# Designing an antibody Fv against a Hymenobacter cyclic nucleotide-binding protein

The target is a cyclic nucleotide-binding domain-containing protein from Hymenobacter.

Target sequence: MSHHAAPATIPYLERIAVLQRTALFAATPANVLGAIVPIMKEVAFRAGEAIFEKGDLGASLFIVHSGEVVIFNGAQHLATFRAGNFFGELALLDAEPRSAAAVARGPVVALRLDQDDFYDVMEERGEVLRNVLRVLCQRLRRQNETTAAAPLAAIDN

Starting Fv, numbered sequentially along each chain: VH: QVQLQQSGPELVKPGASVKISCKASGYTSTDAWVNWVKQRPGQGLEWIGRIYPSNGLTNYSEKFKGKATLTADKSSSTAYMHLSSLTSVDSAVYFCARVELDLYPVSDKEYWGQGTSVTVSS VL: DILLTQSPAILSVSPGERVSLSCRASQSVGSFLHWYQQRTNGSPRPLIKYASSLESGIPSRFSGSGSGTDFTLNINSVESEDIADYFCQQTILPPFTFGAGTKLELK

Here is the predicted structure of the unmutated complex.
């Protein structure tokens, strides 16, 4: 009996839905998202496996499809992410060392979008780049209006 | 705390139009979807459509295209639904629901209005 | 359109009992399935988002499970305040349809 099952393949429709949950892509038309879906990679982690460590260069967006991801800085628990939660949006544009660690609590399946691949899409499809700029401007205005910095912002560094 | 306040009950004649408002109060972000839902007496919930106020993007259920028109005013944090050419089947309670997108998704943030009753008397 | 079939339509229970409400989708919705409570004359109240994520302020006696096409809402010890209609909704593909609901009532 094989102990390895083929990785689950997340369907195109689910990939669109997951992207549209993020603020970065929420208002992006489906035809534009069609350029992003093919460069998303399905990745799996076993229970206890590190997704990234504090200090790793962060150049990928992760979107949790199933399972739980625990975010911590040293001994401090910062958050638990589940299906539909994401981290690393800013890393798509500006890679910096991760300020926290991310660990799979149990089995995790996630979608990963790498910065280099995303830049290639933006160079080919100007409408993707324009949407990214719009969202970033709106987030900057929101951040300037809010005094509370959530611990989760450190994950995108 | 975000709260959604919908406009008051409407009693109208067949053929009329109504415009229902849904105002968010409290500290809010423009990164949100506002959904609209219909519930006829003794029946379940029907999704009408949604609007993303920051850019006006809309999605409609095919059943409600031509019946409902969604708009939003970013400066007042108010979403609107215009219902046209009303008939008896349009008599229902209409809800708005705001799903906020957050850079820090500790938990989903979804808020519902109190509902607006529309009665089309024939 | 994605059809959500909820069962049972009506469930009569005594306080303290554990109940399970079913929602089945006509095609896979992944984890994009949500549960709502609606009391008489009230607005829908989010209970569970994305199949299993308990909403803030919802008692821990509520839980959700499932993925793909088969989903379950559990109430591990029903209280009188839990008497309501319960709806599931999918948000993977517009129109974002709801199930017809399960009415939870006291014996």
């Amino acid at each position: 009996m094989s102990h390895h099952a083929a990785p689950a393949t997340i369907p195109y429709l689910e990939r669109i839905a997951v992207l549209q949950r993020t603020a970065l892509f929420a208002a992006t038309p489906a035809n534009v998202l069609g350029a992003i879906v093919p460069i998303m990679k399905e990745v799996a982690f076993r229970a206890g496996e590190a997704i990234f460590e504090k200090g790793d260069l962060g150049a990928s967006l992760f979107i949790v499809h199933s399972g739980e991801v625990v975010i911590f800085n040293g001994a401090q628990h910062l958050a638990t992410f589940r299906a539909g939660n994401f981290f690393g949006e800013l890393a798509l544009l500006d890679a910096e060392p991760r300020s926290a660690a991310a660990v799979a609590r149990g089995p995790v399946v996630a979608l990963r979008l790498d910065q280099d691949d995303f830049y290639d899409v933006m160079e080919e499809r100007g409408e993707v780049l324009r949407n990214v700029l719009r969202v970033l401007c709106q987030r900057l205005r929101r951040q300037n209006e809010t005094t509370a910095a959530a611990p989760l912002a450190a994950i995108d560094n | 705390q975000v709260q959604l306040q919908q406009s008051g009950p409407e009693l109208v004649k067949p053929g009329a139009s109504v415009k229902i408002s849904c105002k968010a109060s409290g500290y809010t972000s423009t990164d949100a979807w506002v959904n609209w839902v219909k519930q006829r007496p003794g029946q379940g919930l029907e999704w009408i459509g949604r609007i993303y106020p920051s850019n006006g993007l809309t999605n409609y259920s095919e059943k409600f295209k031509g019946k409902a028109t969604l708009t939003a005013d970013k400066s007042s944090s108010t979403a609107y639904m215009h219902l046209s050419s009303l008939t008896s089947v349009d008599s229902a309670v209409y809800f708005c629901a705001r799903v906020e997108l957050d850079l820090y998704p500790v938990s989903d943030k979804e808020y519902w209005g109190q509902g607006t009753s529309v009665t089309v008397s024939s | 359109d994605i059809l959500l079939t909820q069962s049972p339509a009506i469930l009569s229970v005594s306080p303290g009992e554990r109940v399970s409400l079913s929602c089945r989708a006509s095609q896979s919705v992944g984890s994009f399935l949500h549960w709502y409570q609606q009391r008489t004359n009230g607005s829908p109240r989010p209970l569970i988002k994305y199949a299993s994520s308990l909403e803030s302020g919802i008692p821990s006696r509520f839980s959700g499970s499932g993925s793909g096409t088969d989903f379950t809402l559990n109430i591990n010890s029903v209280e009188s305040e839990d008497i309501a209609d319960y709806f599931c909704q999918q948000t993977i593909l517009p129109p974002f349809t709801f199930g017809a609901g399960t009415k939870l009532e006291l014996k």

All structures and outcomes here come from prediction, and none has been measured.

## 1. What do VH Val106 to Arg and VL Ile92 to Ala do?

Predicted affinity falls sharply. In the starting design, VH Val106 in CDR-H3 has no stable contact, while VL Ile92 in CDR-L3 rests against the target's helical Leu13 and Glu14. Alanine may be too short to cover that patch, but the variant's placement is too uncertain to tell.

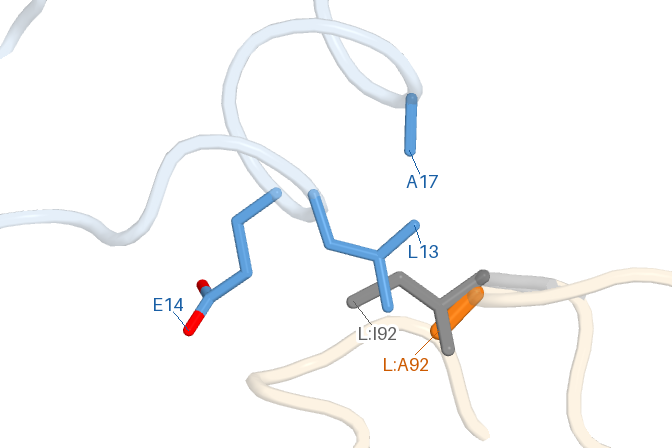
VL Ile92 to Ala, overlaid on the earlier pose, with the old side chain gray, the new one orange and target Leu13, Glu14 and Ala17 blue. The close-ups each come from a single predicted structure, whose polar contacts are dashed; a bond that most other predictions lack is treated as absent in the text.

## 2. What about VH Val106 to Phe and VL Ile92 to Val?

This pair scores far below the starting design, again without a reliable pose. Valine keeps isoleucine's branching but is a carbon shorter. Both trials shrink VL 92 and enlarge VH 106, so either change could be responsible.

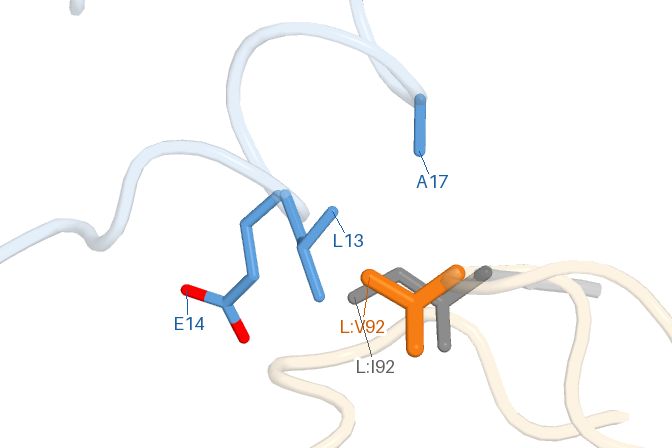
VL Ile92 to Val beside target Leu13, Glu14 and Ala17.

## 3. How do VH Tyr104 to Phe and Pro105 to Gly fare?

They are predicted to improve binding, and the variant becomes the current lead. VH Tyr104 lay against target Ala150 and Leu152. In a shifted pose, phenylalanine meets the hydrophobic Phe81, Phe87 and Ile155, and forms a backbone hydrogen bond with Phe86.

VH Pro105 only grazed the target, whereas glycine's backbone hydrogen-bonds to target Arg21 and Asn85. Dropping a hydroxyl and freeing the backbone may together help CDR-H3 settle.

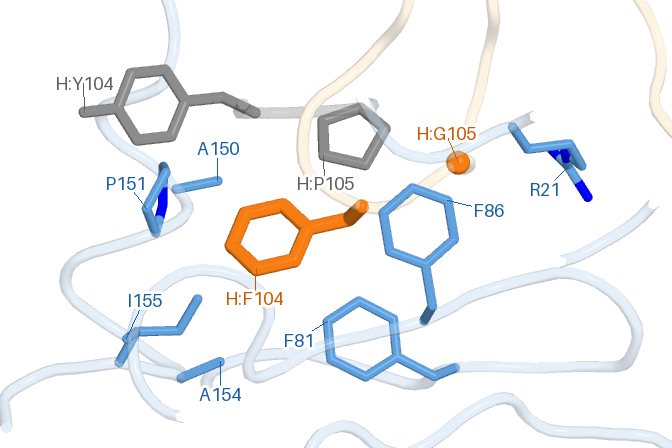
VH Tyr104 to Phe and Pro105 to Gly near target Arg21, Phe81, Phe86 and Ile155, with the old binder overlaid on the new pose.

## 4. What follows from VH Ser54 to Glu, VH Asp102 to Pro and VL Ser53 to Glu?

The predicted effect is positive, and all three carry forward. VH 54 in CDR-H2 trades a backbone hydrogen bond to target Gln138 for a salt bridge with Arg134. VL 53 in CDR-L2, previously unengaged, pairs with target Arg21. Complementing these positive charges plausibly helps.

VH Asp102 only brushed target Phe86, while proline sits against Arg21 and Gly84. The pose moves again, leaving VH Phe104 against target Gln138, Arg139 and Arg142.

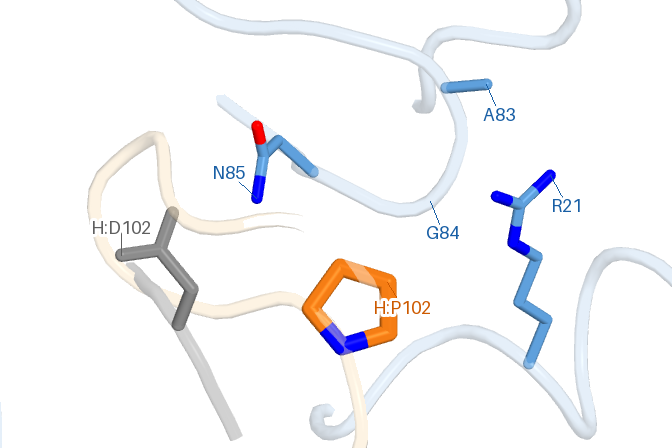
VH Asp102 to Pro near target Arg21, Gly84 and Asn85.

## 5. Where do VH Thr30 to Ile, VL Tyr50 to Phe and VL Glu53 to Leu take the design?

Predicted affinity falls. VH 30 in CDR-H1 exchanges its hydrogen bond to target Gln138 for packing against Gln138 and Arg142. VL Phe50 still leans on target Arg21, but VL Leu53 gives up the salt bridge there and contacts Arg82. Nonpolar contact seems a poor substitute for these polar pairings.

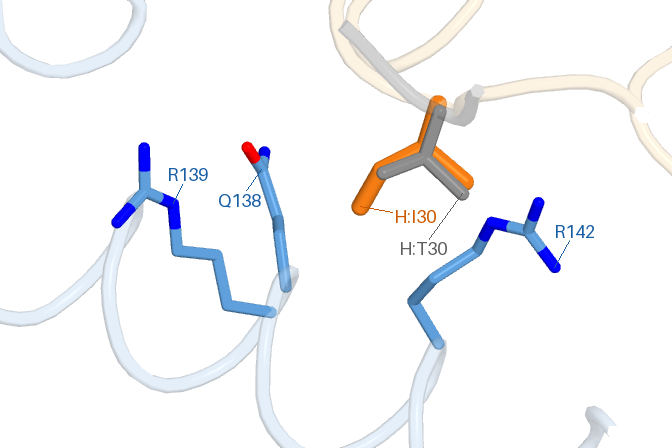
VH Thr30 to Ile near target Gln138 and Arg142, with the old binder overlaid on the new pose.

## 6. What happens with VH Tyr52 to Leu and Glu54 to Asp?

The variant scores below the current lead. VH Tyr52 covers Ala26 and Ala27 in a target loop, while leucine reaches only Ala27. VH Asp54 keeps the Arg134 salt bridge and hydrogen-bonds to target Gln138, which VH Thr30 releases. With the charge preserved, the lost ring or the shorter acid may matter.

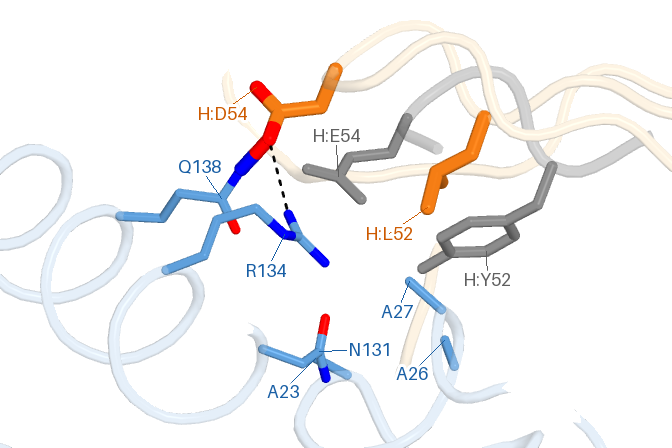
VH Tyr52 to Leu and Glu54 to Asp near target Ala26, Ala27, Arg134 and Gln138.

## 7. How do VH Arg50 to Lys, Phe104 to Tyr and Asp108 to Pro compare?

Together they are predicted to impair binding. VH 50 loses only a glancing contact with target Gln20, but VH 108 loses a salt bridge with Arg21. Tyrosine at VH 104 leaves the target's Gln138, Arg139 and Arg142 for Phe81. Either of these last two changes could account for the drop.

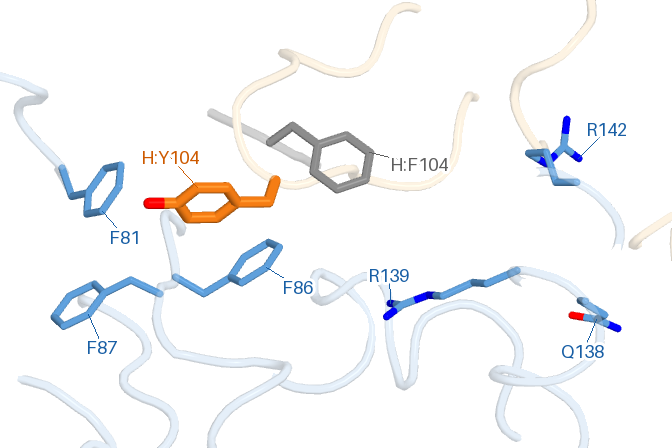
VH Phe104 to Tyr among target Phe81, Gln138, Arg139 and Arg142.

## 8. What comes of VH Pro102 to Asp, VH Phe104 to Tyr and VL Leu93 to Gly?

The predicted effect is strongly negative. The VH changes restore starting residues where the current lead contacts target Arg21, Gly84 and the helix around Arg139. Glycine removes the VL side chain touching target Leu13. No dependable pose emerges, so contacts cannot identify the cause.

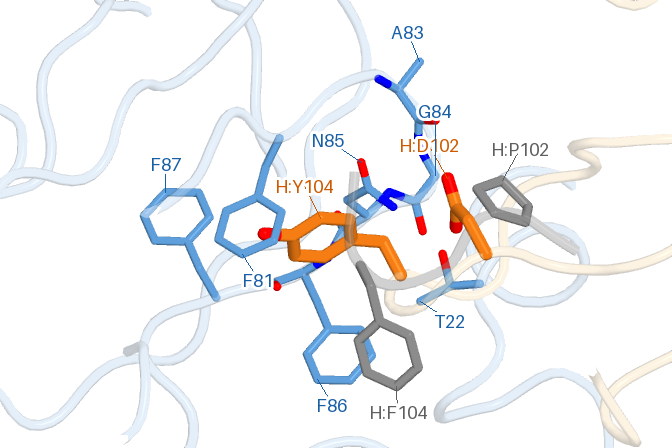
VH Phe104 to Tyr and Pro102 to Asp, overlaid on the earlier pose near target Phe81, Gly84 and Phe86.

## 9. And VH Asn55 to Ile, Pro102 to Phe and Phe104 to His?

Predicted affinity drops. VH Ile55 touches target Ala27 and Arg134 but cannot make asparagine's hydrogen bond to the Ala27 backbone. VH Phe102 leaves target Arg21 and Gly84 and merely skims Phe86. The more polar VH His104 turns from the Arg139 helix to hydrogen-bond with target Glu89. VH Glu54 also loses its salt bridge, so the cost may be spread across both loops.

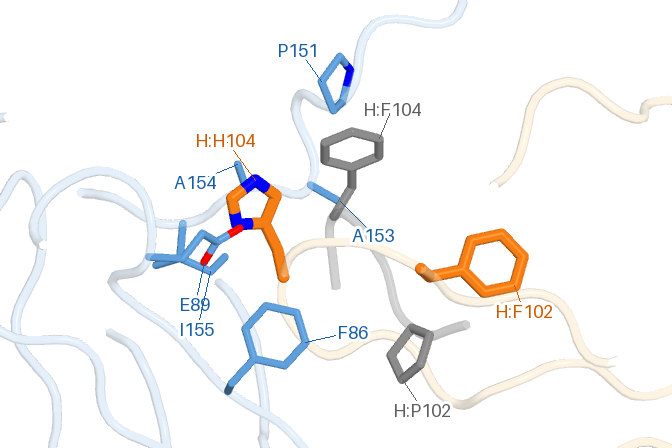
VH Phe104 to His and Pro102 to Phe near target Phe86 and Glu89, with the old binder overlaid on the new pose.

## 10. What do VH Leu57 to Gln, VH Phe104 to Tyr and VL Glu53 to Thr bring?

This variant scores far below the current lead. VH Gln57 lies against target Ala27, as leucine did. VH Tyr104 retains Arg139 but loses Gln138 and Arg142, and neutral VL Thr53 no longer pairs with target Arg21. Every return to tyrosine so far accompanies a loss, though never as the only change.

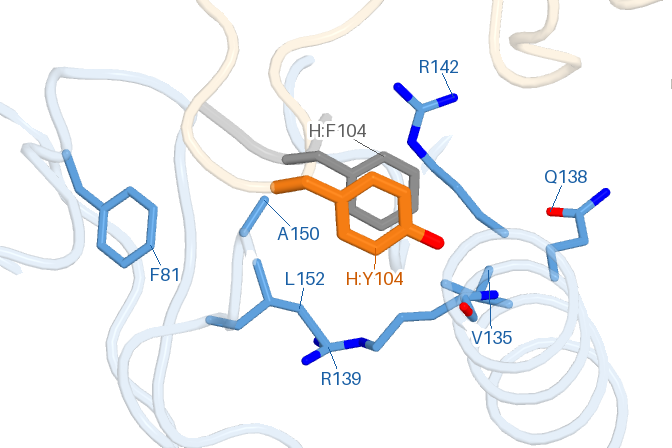
VH Phe104 to Tyr near target Gln138, Arg139 and Arg142.

## 11. What is the effect of VH Asp108 to Gln, VL Phe32 to Asn and VL Tyr50 to Thr?

They are predicted to impair binding severely. VL Phe32 in CDR-L1 covers target Glu14, Ala17 and Val18, while asparagine instead hydrogen-bonds to Arg21. VL Thr50 and VH Gln108 hardly reach Arg21, where tyrosine packed and aspartate formed a salt bridge. VL Glu53 loses its bridge too. The new hydrogen bond apparently cannot replace the aromatic packing and charge pairing.

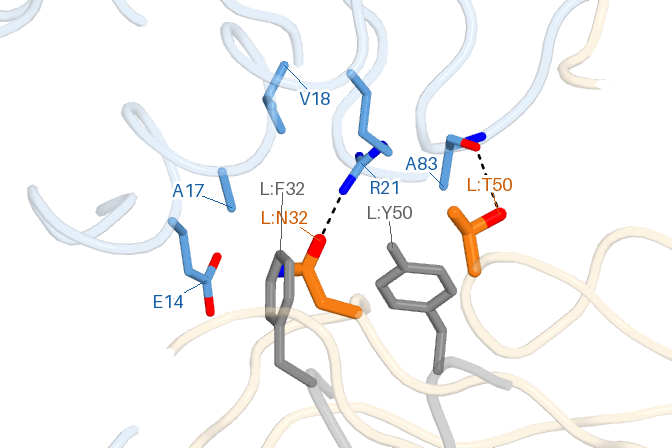
VL Phe32 to Asn and Tyr50 to Thr near target Glu14, Ala17, Val18 and Arg21.

## 12. How does the design respond to VH Leu57 to Asn, VH Val106 to Glu and VL Leu93 to Val?

Predicted affinity rises, making this the current lead. VH Asn57 keeps leucine's contact with target Ala27 and hydrogen-bonds to its backbone, as VH Asn55 lets go. VH Val106 only grazed target Asn85 and Arg142, but glutamate forms a salt bridge with Arg142. VH Leu103 also engages target Gln138 and Arg139. These gains may outweigh VL Val93 losing touch with target Leu13.

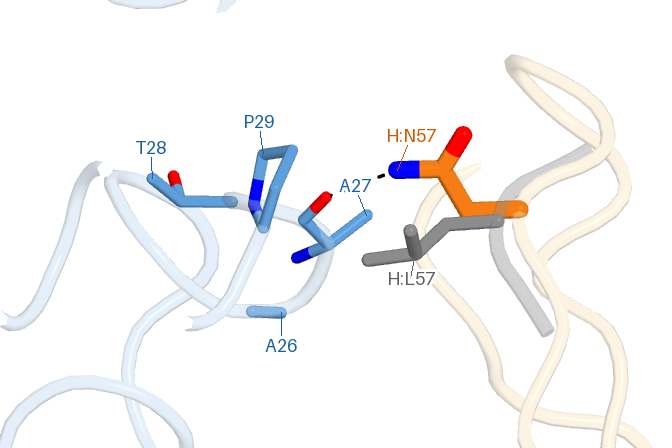
VH Leu57 to Asn beside target Ala26, Ala27 and Pro29.

## 13. What about VH Glu54 to Ser, Asn57 to Gly and Gly105 to Val?

The predicted effect is negative. VH Ser54 still touches target Arg134 but has no charge to pair with it, and VH Gly57 loses Ala27. VH Gly105 lay lightly along target Thr80, Phe81, Arg82 and Asn85, while valine brushes only Asn85. Neighboring VH Phe104 loses target Phe81 and Asn85, perhaps because branched valine constrains the loop.

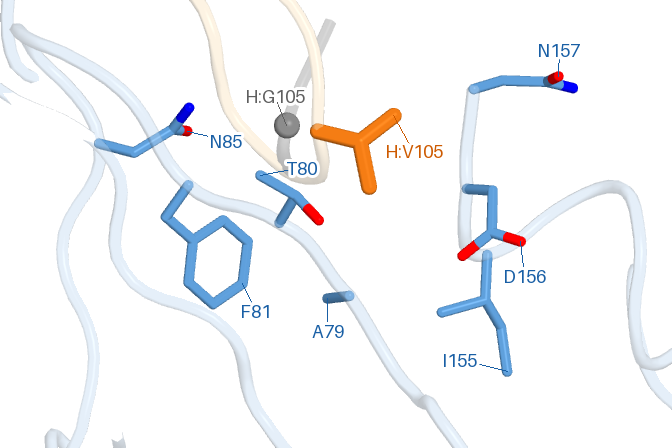
VH Gly105 to Val near target Thr80, Phe81 and Asn85.

## 14. How do VH Glu54 to Ser, VH Gly105 to Met and VL Glu53 to Thr turn out?

Predicted affinity falls steeply. The changes remove the acids paired with target Arg134 and Arg21, and add bulk where VH Gly105 approaches the target's Phe81 strand. Lost charge and crowding are both plausible causes, but there is no trustworthy pose to check.

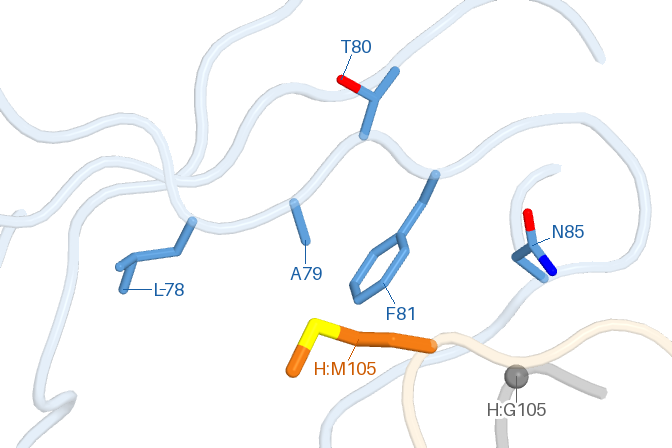
VH Gly105 to Met near target Thr80, Phe81 and Asn85.

## 15. What happens with VH Leu103 to Trp and VL Tyr50 to Asn?

The pair scores well below the current lead, by a large margin. VH Trp103 keeps target Arg139 and reaches Ala23 and Val135, but loses Gln138 and leucine's backbone hydrogen bond to Arg139. VL Asn50 replaces ring packing on target Arg21 with a hydrogen bond. VH Trp33 and Asn57 lose their packing on the target's Ala27 loop, suggesting that the bulkier tryptophan may unsettle the wider interface.

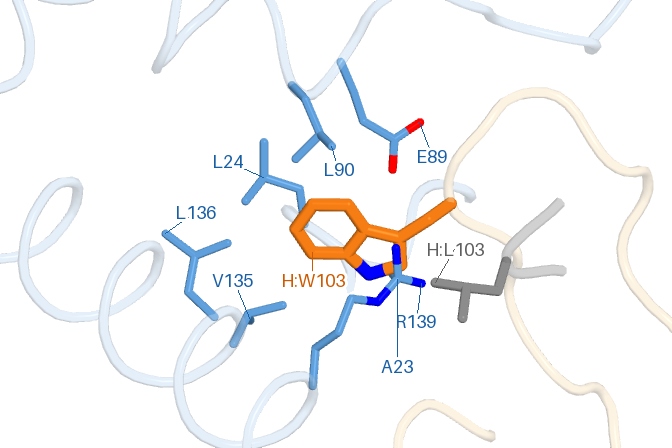
VH Leu103 to Trp among target Ala23, Val135 and Arg139.

## What does this target want from a binder?

The best design comes from trial 12 and scores far above the start, with a confidently predicted interface.

Final Fv: VH: QVQLQQSGPELVKPGASVKISCKASGYTSTDAWVNWVKQRPGQGLEWIGRIYPENGNTNYSEKFKGKATLTADKSSSTAYMHLSSLTSVDSAVYFCARVELPLFGESDKEYWGQGTSVTVSS VL: DILLTQSPAILSVSPGERVSLSCRASQSVGSFLHWYQQRTNGSPRPLIKYASELESGIPSRFSGSGSGTDFTLNINSVESEDIADYFCQQTIVPPFTFGAGTKLELK

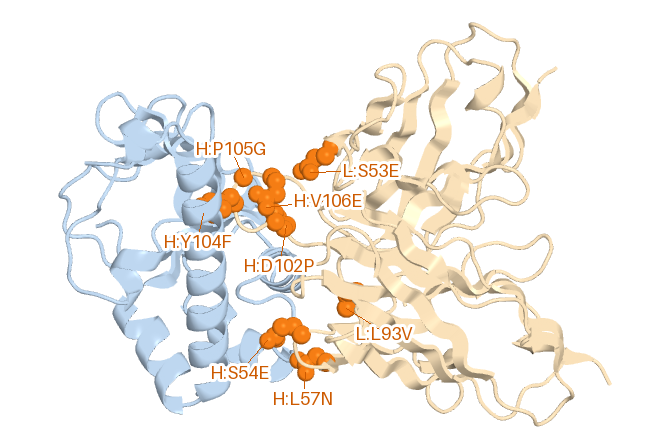
The final complex, with the target pale blue, the binder pale orange and side chains that differ from the start as orange spheres.

Since changes always came in groups, each preference is an inference. The predictions favor acids facing the target's arginines: VH Asp31 and Glu54 at Arg134, VH Glu106 at Arg142, and VL Glu53 at Arg21.

They also favor broad nonpolar side chains on the target's N-terminal region. VL Ile92 covers Leu13 and Glu14, VL Phe32 covers Glu14, Ala17 and Val18, and VL Tyr50 lies on Arg21. VH Trp33 and Tyr52 cover target Ala26 and Ala27, with VH Asn57 bonding to the backbone there.

In CDR-H3, the favored arrangement is VH Leu103 against target Gln138 and Arg139, Phe104 between target Phe81 and the Arg142 helix, and a small, flexible Gly105. The predictions discourage neutralizing the acids, shrinking the aromatic contacts, putting a polar ring at VH 104, or adding bulk at VH 103 or 105.